Substitutions in an antibody Fv against a bacterial Hpt domain-containing protein

The target was a bacterial Hpt domain-containing protein with this sequence: MSENDFDVVLEELTDRAVGKLLKADTYDASAFDALEDHIWKKAEGLQSETAISKQLLLAIRSATGAIRSRAEYLPAVRQQLHRANDFDVLLDRLIAGERRADRTPGIPRII

The starting Fv, numbered sequentially along its heavy chain (HC) and light chain (LC), was: VH: QVQLQESGPGLVKPSETLSLTCTVSGFSISKQDFHWVRQAPGKGLEWLGVILSDGVTKYNTPFTSRLTISVDTSKNQFSLKLSSVTAADTAVYYCAREDFLTGLHWGQGTLVTVSS VL: EIVLTQSPDFQSVTPKEKVTITCRASQSVSFYLHWYQQKPDQSPKLLIKHASELQSGIPSRFSGSGSGTDFTLTINSLEAEDAATYYCQQQFDLYLTFGQGTKLEIK

Predicted starting complex, target first:
């Protein structure tokens, strides 16, 4: 199975994290961690691919959009704004063909 | 194949409680979110509320004092009760299921008329 | 509350023409904008999910585009069976809302 095939686990993890935030204004940190961990696991299979599924792109952009939207009026979510940045960086690294272990924290990036 | 079927009285008197049941076949209700939506004759669609798979309910603001959505997992059914109805509550009532933020899949709808 | 405003309210169209319906949200709904088709005396049917993803079993003449606040449903070669009312619906806010509807009739 290609990493770009429909991923039922990704759908469920997105609903548990992003869905709970959108439906109940509740940031579930372990759900967002599980979503991120799953996407990083998929990244290992995507290194040899020239495509990223719309499902995966939607999951990442939904996470950033939901966190930023709710942070505007929920203090508990505002404290989690750095997680939206984490998902933005995650997308950049997937596009670059990286795996989670490919970067050492704190190493500057060329702009 | 997942099917949703609304049932209940087609006529309710003003000030009484409108009570509807949605029977789900082909799937367990404990895995999905279920919505109620209504449509007054000749009018648009109005979202009433949802019961989430974990049992949490959310109601549209105008209905928070009158609406109850509940689930009976042993019968694979969920229900709507709308209290203190008036003629403005005359509508077709739809139940709908939702998979993971992918939009609504609707039952057939049942017309409820509020009349003396 | 996020208000969805559709345009036009009504359109009479000739078969085989291209039809465009718009939906504008009062604030961003990201990609969580869905389109439904409702024929007379029928329940709504999901056409497009997440702004642009065609639901299984829906003809390819239907397409959707947009994100944020501005969304479009397109029917590229109208068929007689496409006479219906079309609704957009957002699922980004805590409370779901629908557009007011666009009625398409065949000339």
């Amino acid at each position: 199975m290609s990493e770009n095939d429909f991923d039922v686990v990704l759908e469920e993890l997105t609903d548990r994290a992003v869905g709970k935030l959108l439906k109940a204004d509740t940031y579930d940190a372990s759900a967002f961690d599980a979503l991120e961990d799953h996407i990083w696991k998929k990244a290992e299979g995507l290194q040899s691919e020239t495509a990223i599924s719309k499902q995966l792109l939607l999951a990442i952009r939904s996470a950033t959009g939901a966190i930023r939207s709710r942070a505007e009026y929920l203090p508990a979510v505002r404290q989690q704004l750095h997680r939206a940045n984490d998902f933005d960086v995650l997308l950049d690294r997937l596009i670059a063909g990286e795996r989670r272990a490919d970067r050492t924290p704190g190493i500057p990036r060329i702009i | 194949q997942v099917q949703l079927q609304e049932s209940g009285p087609g006529l309710v008197k003003p000030s009484e409680t409108l009570s509807l049941t949605c029977t789900v076949s082909g799937f367990s209700i404990s895995k999905q979110d279920f919505h109620w939506v209504r449509q007054a004759p000749g009018k648009g669609l109005e979202w009433l509320g949802v019961i989430l798979s974990d049992g949490v309910t959310k109601y549209n603001t105008p209905f928070t004092s009158r609406l109850t959505i509940s689930v009976d997992t042993s019968k694979n059914q969920f229900s709507l009760k709308l209290s203190s109805v008036t003629a403005a509550d005359t509508a077709v009532y739809y139940c709908a299921r939702e998979d993971f933020l992918t939009g609504l899949h609707w039952g057939q709808g049942t017309l409820v008329t509020v009349s003396s | 509350e996020i208000v969805l405003t559709q345009s036009p309210d009504f359109q009479s169209v000739t078969p085989k023409e291209k039809v465009t319906i718009t939906c504008r949200a009062s604030q961003s709904v990201s990609f969580y904008l869905h389109w439904y088709q409702q024929k007379p005396d029928q329940s709504p049917k999901l056409l497009i999910k997440h702004a642009s993803e065609l639901q299984s079993g829906i003809p390819s003449r239907f397409s959707g585009s947009g994100s944020g606040t501005d969304f479009t449903l397109t029917i590229n070669s109208l068929e007689a069976e496409d006479a219906a009312t079309y609704y957009c619906q957002q699922q980004f806010d805590l409370y779901l809302t629908f557009g007011q509807g666009t009625k398409l009739e065949i000339k």

All structures and binding outcomes here were computed, and no measured affinity supports them.

The first design changed L to Y at HC position 101, in CDR-H3, where the leucine lay against target V18, G19, L22 and K23. This was predicted to impair binding severely. No reliable bound structure emerged, but a surface that accommodated leucine may have been too tight for a long, rigid ring.

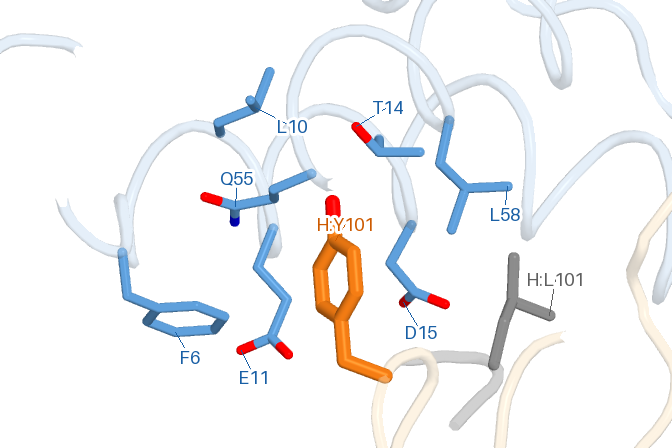
L to Y at HC position 101, overlaid on the parent's pose, with the old side chain gray, the new one orange, and target residues including E11, T14, D15 and L58 blue. The close-ups each come from a single predicted structure, whose polar contacts are dashed; only those that persist from model to model count as bonds in the text.

In the same loop, E to L at HC position 98 replaced a glutamate that formed a salt bridge with target K23. Predicted binding fell sharply, and the Fv could not be placed with confidence. The likely cost was leaving the lysine's positive charge beside a hydrocarbon that could not balance it.

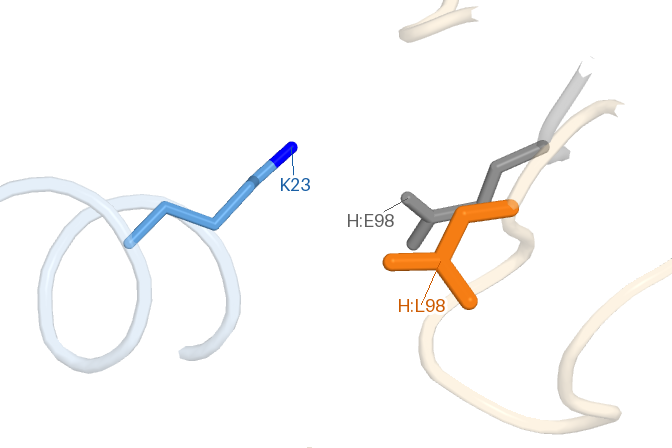
E to L at HC position 98, with target K23.

The next substitution was Y to T at LC position 32, in CDR-L1. The tyrosine rested on target L22 and S62 and hydrogen-bonded to that serine. Threonine was predicted to impair binding greatly. Its contacts were uncertain; although it retained a hydroxyl, it was probably too short to span the same gap.

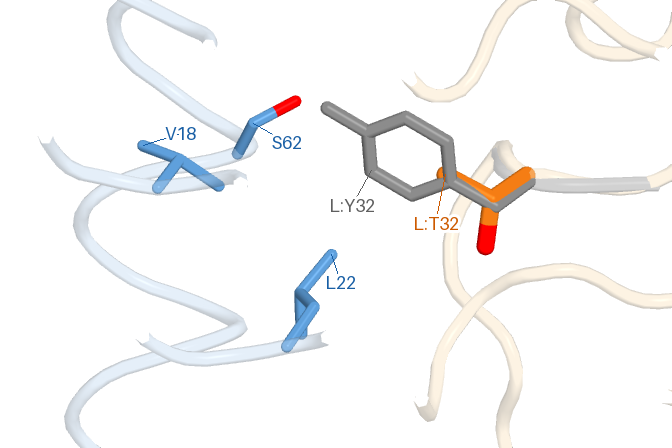
Y to T at LC position 32, overlaid on the parent's pose, with target V18, L22 and S62.

Y to D at LC position 32 put an acid in place of the same ring on target L22 and S62. The predicted impairment was again large, with no dependable pose. Aspartate presumably lacked the reach too, and would be costly to strip of water beside a leucine.

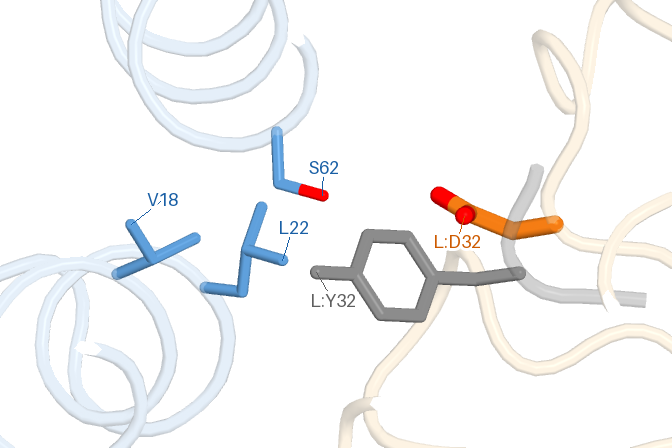
Y to D at LC position 32, with target V18, L22 and S62.

Next door, F to V at LC position 31 shortened a side chain that leaned on target L58. This design was predicted to bind far more weakly than the parent. The complex was poorly defined, but the result suggested that hydrophobicity was insufficient without the ring's length and broad face.

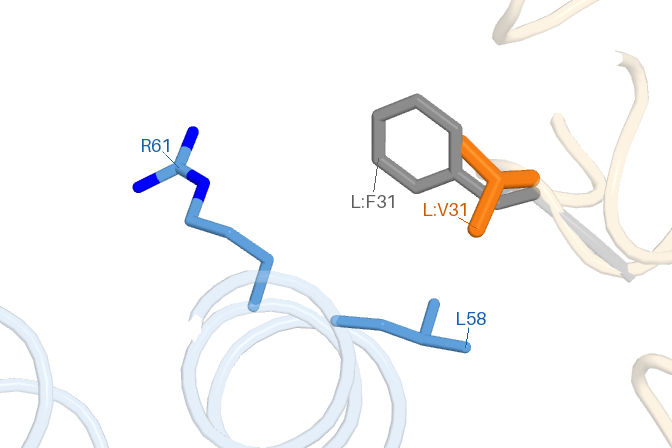
F to V at LC position 31, overlaid on the parent's pose, with target L58 and R61.

In CDR-L3, L to E at LC position 94 replaced a leucine in contact with target K23 and A24. It was predicted to impair binding. The glutamate gave up that packing and sat near target D25, making charge repulsion a likely cause. Elsewhere, LC F92 lost contact with target A66, and HC D99 came near another acid, target E11.

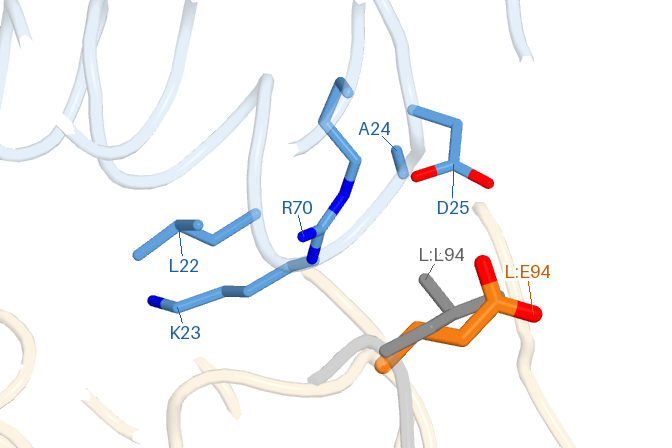
L to E at LC position 94, with target K23, A24, D25 and R70.

S to N at LC position 30 altered a CDR-L1 serine that had no consistent contact with the target. The substitution was predicted to improve binding, and this design became the parent. The asparagine hydrogen-bonded to the backbone of target R61, apparently because its amide reached farther than the serine hydroxyl.

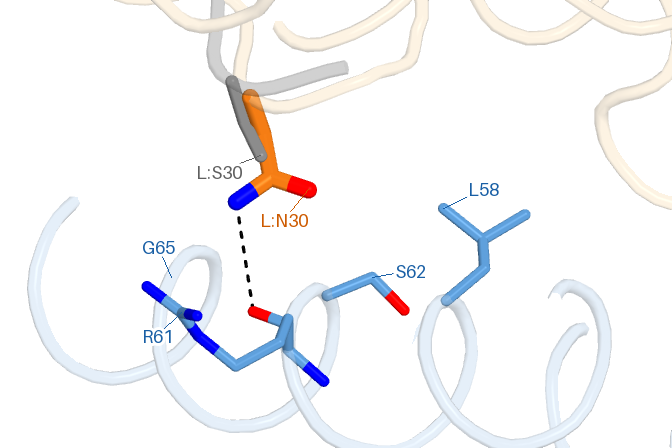
S to N at LC position 30, with target L58, R61, S62 and G65.

On that parent, F to V at LC position 92 removed a CDR-L3 ring that covered target L22, G65, A66 and S69; the residue also made a backbone hydrogen bond with target R70. A severe loss of binding was predicted, and no trustworthy pose was found. Small residues such as glycine and alanine leave shallow hollows on a helix, and valine probably could not fill this one.

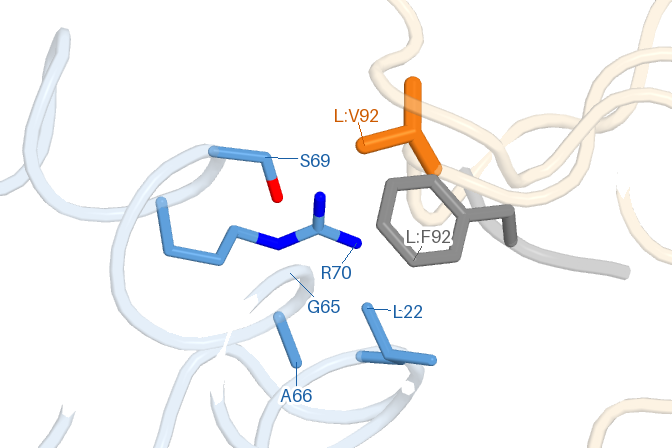
F to V at LC position 92, with target L22, G65, A66, S69 and R70.

F to N at LC position 92 exchanged the ring on that same patch for a small amide. It too was predicted to impair binding heavily. The bound arrangement remained unclear, though a loss of nonpolar surface would account for both asparagine and valine.

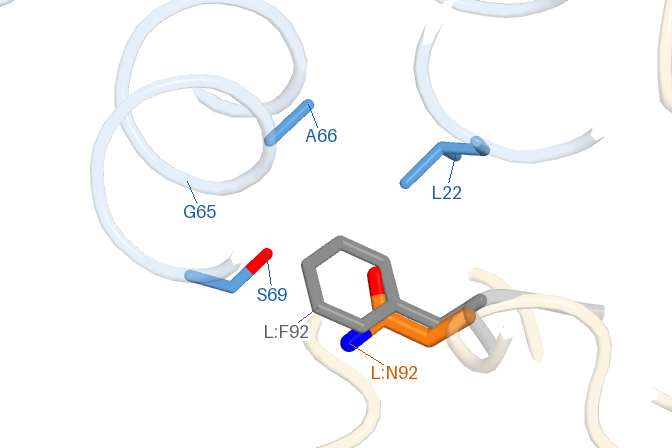
F to N at LC position 92, with target L22, G65, A66 and S69.

Back in CDR-H3, D to K at HC position 99 reversed the charge of a residue with no stable target partner. Predicted binding improved, and the lysine was carried forward with LC N30. It made no persistent contact in this model either, but HC D33 and HC E98 no longer lay close to the like-charged target D15, while HC K58 lost contact with target A24. Reduced repulsion between an acidic loop and an acidic stretch of target was a plausible explanation.

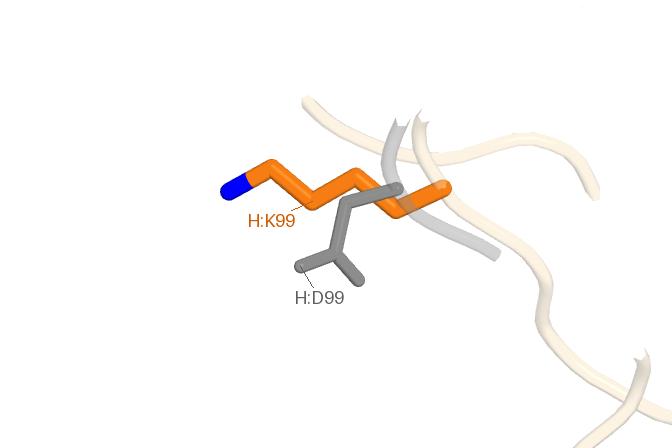
D to K at HC position 99, with no target residue near enough to draw.

T to S at HC position 102 took a methyl group from another CDR-H3 residue lacking any lasting target contact. This was predicted to improve binding, so it joined the parent. The serine did not engage the target itself, but contacts seen in the starting design returned: HC K58 with target A24, HC L101 with target V18, and the salt bridge from HC E98 to target K23. Removing the branch may have let the loop settle more comfortably.

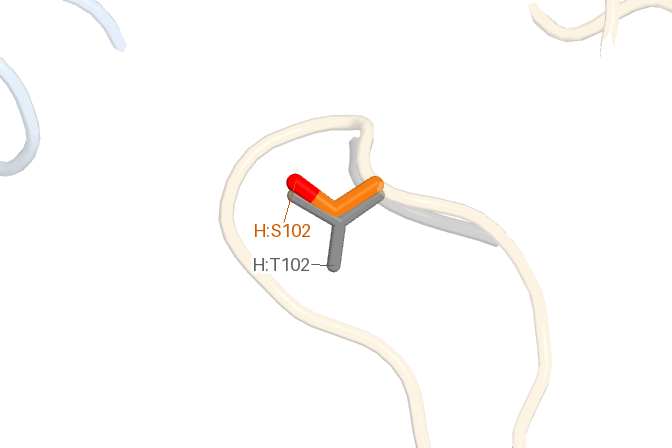
T to S at HC position 102, with no target residue within drawing range.

Y to K at LC position 32 replaced the tyrosine on target L22 and S62 with a long, flexible cation. Binding was predicted to suffer badly, and the model offered no credible placement. Taken with threonine and aspartate, this suggested that neither length nor polarity could stand in for a ring tipped with a hydroxyl.

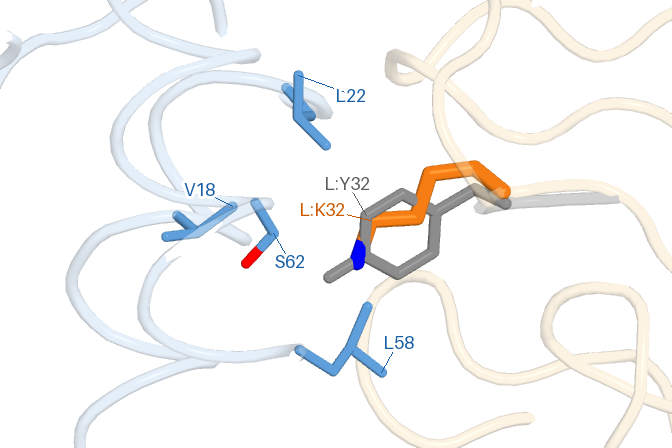
Y to K at LC position 32, overlaid on the parent's pose, with target V18, L22, L58 and S62.

In CDR-H1, D to G at HC position 33 removed the other acid paired with target K23. The substitution was predicted to impair binding. Glycine held no regular contact, HC L101 lost its packing against target L22, and HC E98 came near target D15. The target lysine therefore seemed best served by both carboxylates, although extra backbone flexibility could also have contributed.

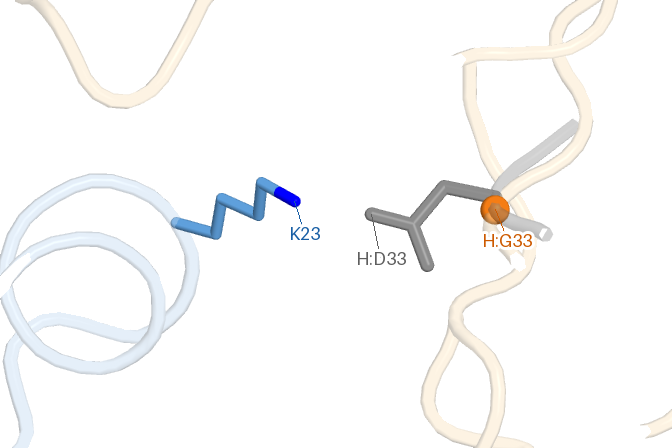
D to G at HC position 33, with target K23.

F to Y at LC position 92 added a hydroxyl to the ring lying over target L22, G65, A66 and S69. The prediction was for weaker binding than the parent's. Tyrosine kept the contacts with target L22, S69 and R70, but hydrogen-bonded to the backbone of G65 and A66 instead of packing against them. Those bonds probably did not repay the lost packing and the cost of burying a hydroxyl.

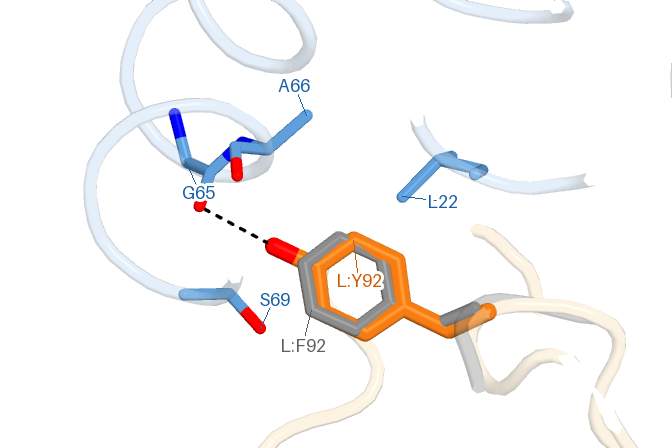
F to Y at LC position 92, with target L22, G65, A66 and S69.

D to I at LC position 93 changed an aspartate that only grazed target L22 and R70. Isoleucine was predicted to impair binding. It brushed target S69 and R70, while larger changes appeared elsewhere. LC N30 lost its bond to target R61, LC H50 left target L58, HC L101 left target V18, and HC D33 approached target D15. HC L52 and HC D54 gained packing and a salt bridge, respectively, with target K20. The bulky, branched residue may have shifted how the whole Fv sat.

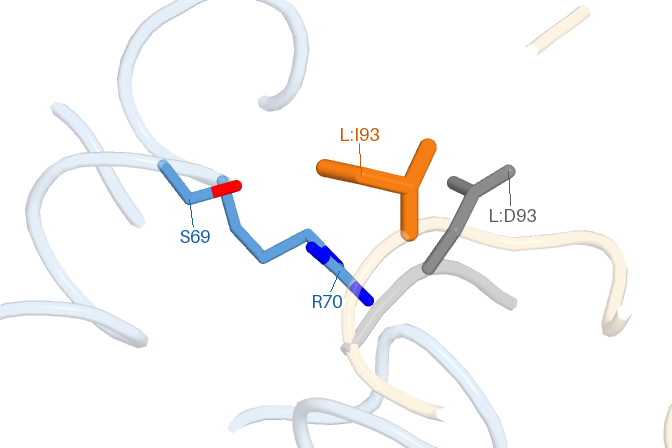
D to I at LC position 93, with target S69 and R70.

Q to Y at LC position 91 introduced a ring where glutamine had made only glancing contact with target L22 and K23. A large drop in binding was predicted. The tyrosine did pack against target L22, but neighbouring hydrogen bonds were rearranged: LC N30 switched from the backbone of target R61 to that of G65, and LC Y32 traded its original bond with target S62 for bonds to the backbone of S62 and A66. HC K58 also lost target A24. The added bulk likely pushed the light chain out of its preferred register.

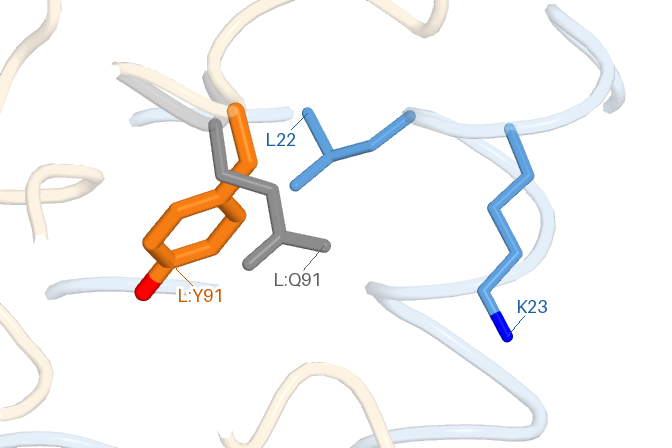
Q to Y at LC position 91, with target L22 and K23.

D to A at LC position 93 trimmed the aspartate at the fringe of target L22 and R70. Predicted binding was essentially unchanged, and the parent was retained. Alanine kept the same light contacts, though HC L101 lost its packing on target V18. The charge thus appeared dispensable, pointing to size or shape as the trouble with isoleucine.

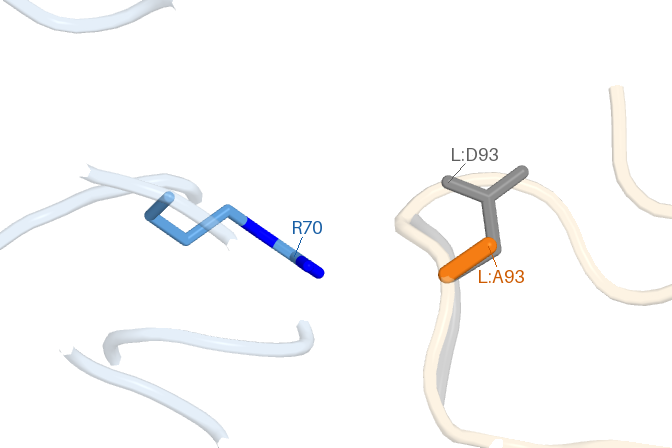
D to A at LC position 93, with target R70.

F to V at LC position 92 was then repeated on the parent that now included HC K99 and HC S102, again removing the ring from target L22, G65, A66 and S69. As before, it was predicted to impair binding severely and yielded no reliable complex. The heavy-chain substitutions apparently could not compensate for the missing ring.

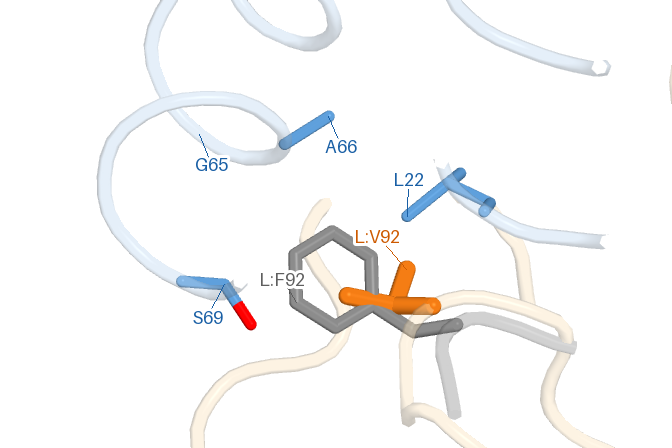
F to V at LC position 92, shown beside target L22, G65, A66, S69 and R70.

The best design overall combined S to N at LC position 30, D to K at HC position 99 and T to S at HC position 102: VH: QVQLQESGPGLVKPSETLSLTCTVSGFSISKQDFHWVRQAPGKGLEWLGVILSDGVTKYNTPFTSRLTISVDTSKNQFSLKLSSVTAADTAVYYCAREKFLSGLHWGQGTLVTVSS VL: EIVLTQSPDFQSVTPKEKVTITCRASQSVNFYLHWYQQKPDQSPKLLIKHASELQSGIPSRFSGSGSGTDFTLTINSLEAEDAATYYCQQQFDLYLTFGQGTKLEIK

It was predicted to bind far better than the starting Fv, and its interface was modelled with confidence. In this model HC K99 formed a salt bridge with target D15, a contact that had not been consistent when the lysine was introduced.

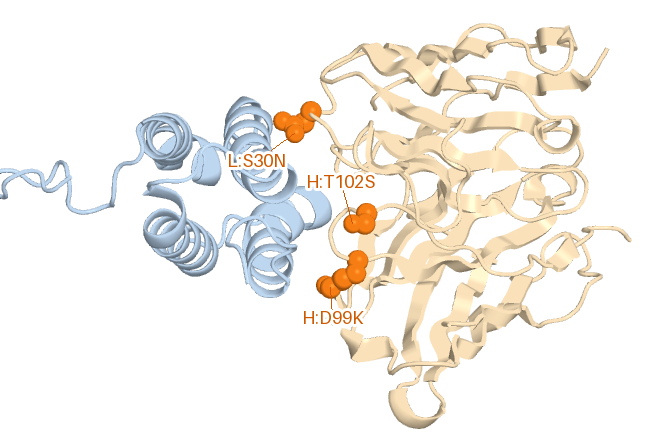
The whole final complex, with the target pale blue, the Fv pale orange, and the side chains that differ from the start as orange spheres.

Overall, the predictions favored a binder built around target L22 and K23. Target L22 and its surrounding helical surface were best covered by leucine at HC 101, tyrosine at LC 32 and phenylalanine at LC 92, with another phenylalanine at LC 31 against target L58. Target K23 called for acids at HC 33 and HC 98, whereas the region near target D15 suited lysine at HC 99. Around that core, the models preferred an amide at LC 30 to reach the target backbone, a small serine at HC 102, and leucine at LC 94. They argued against shrinking the light-chain aromatics or adding polarity at LC 92, against tyrosine at HC 101 or LC 91, against branched bulk at LC 93, and against placing an acid beside target D25.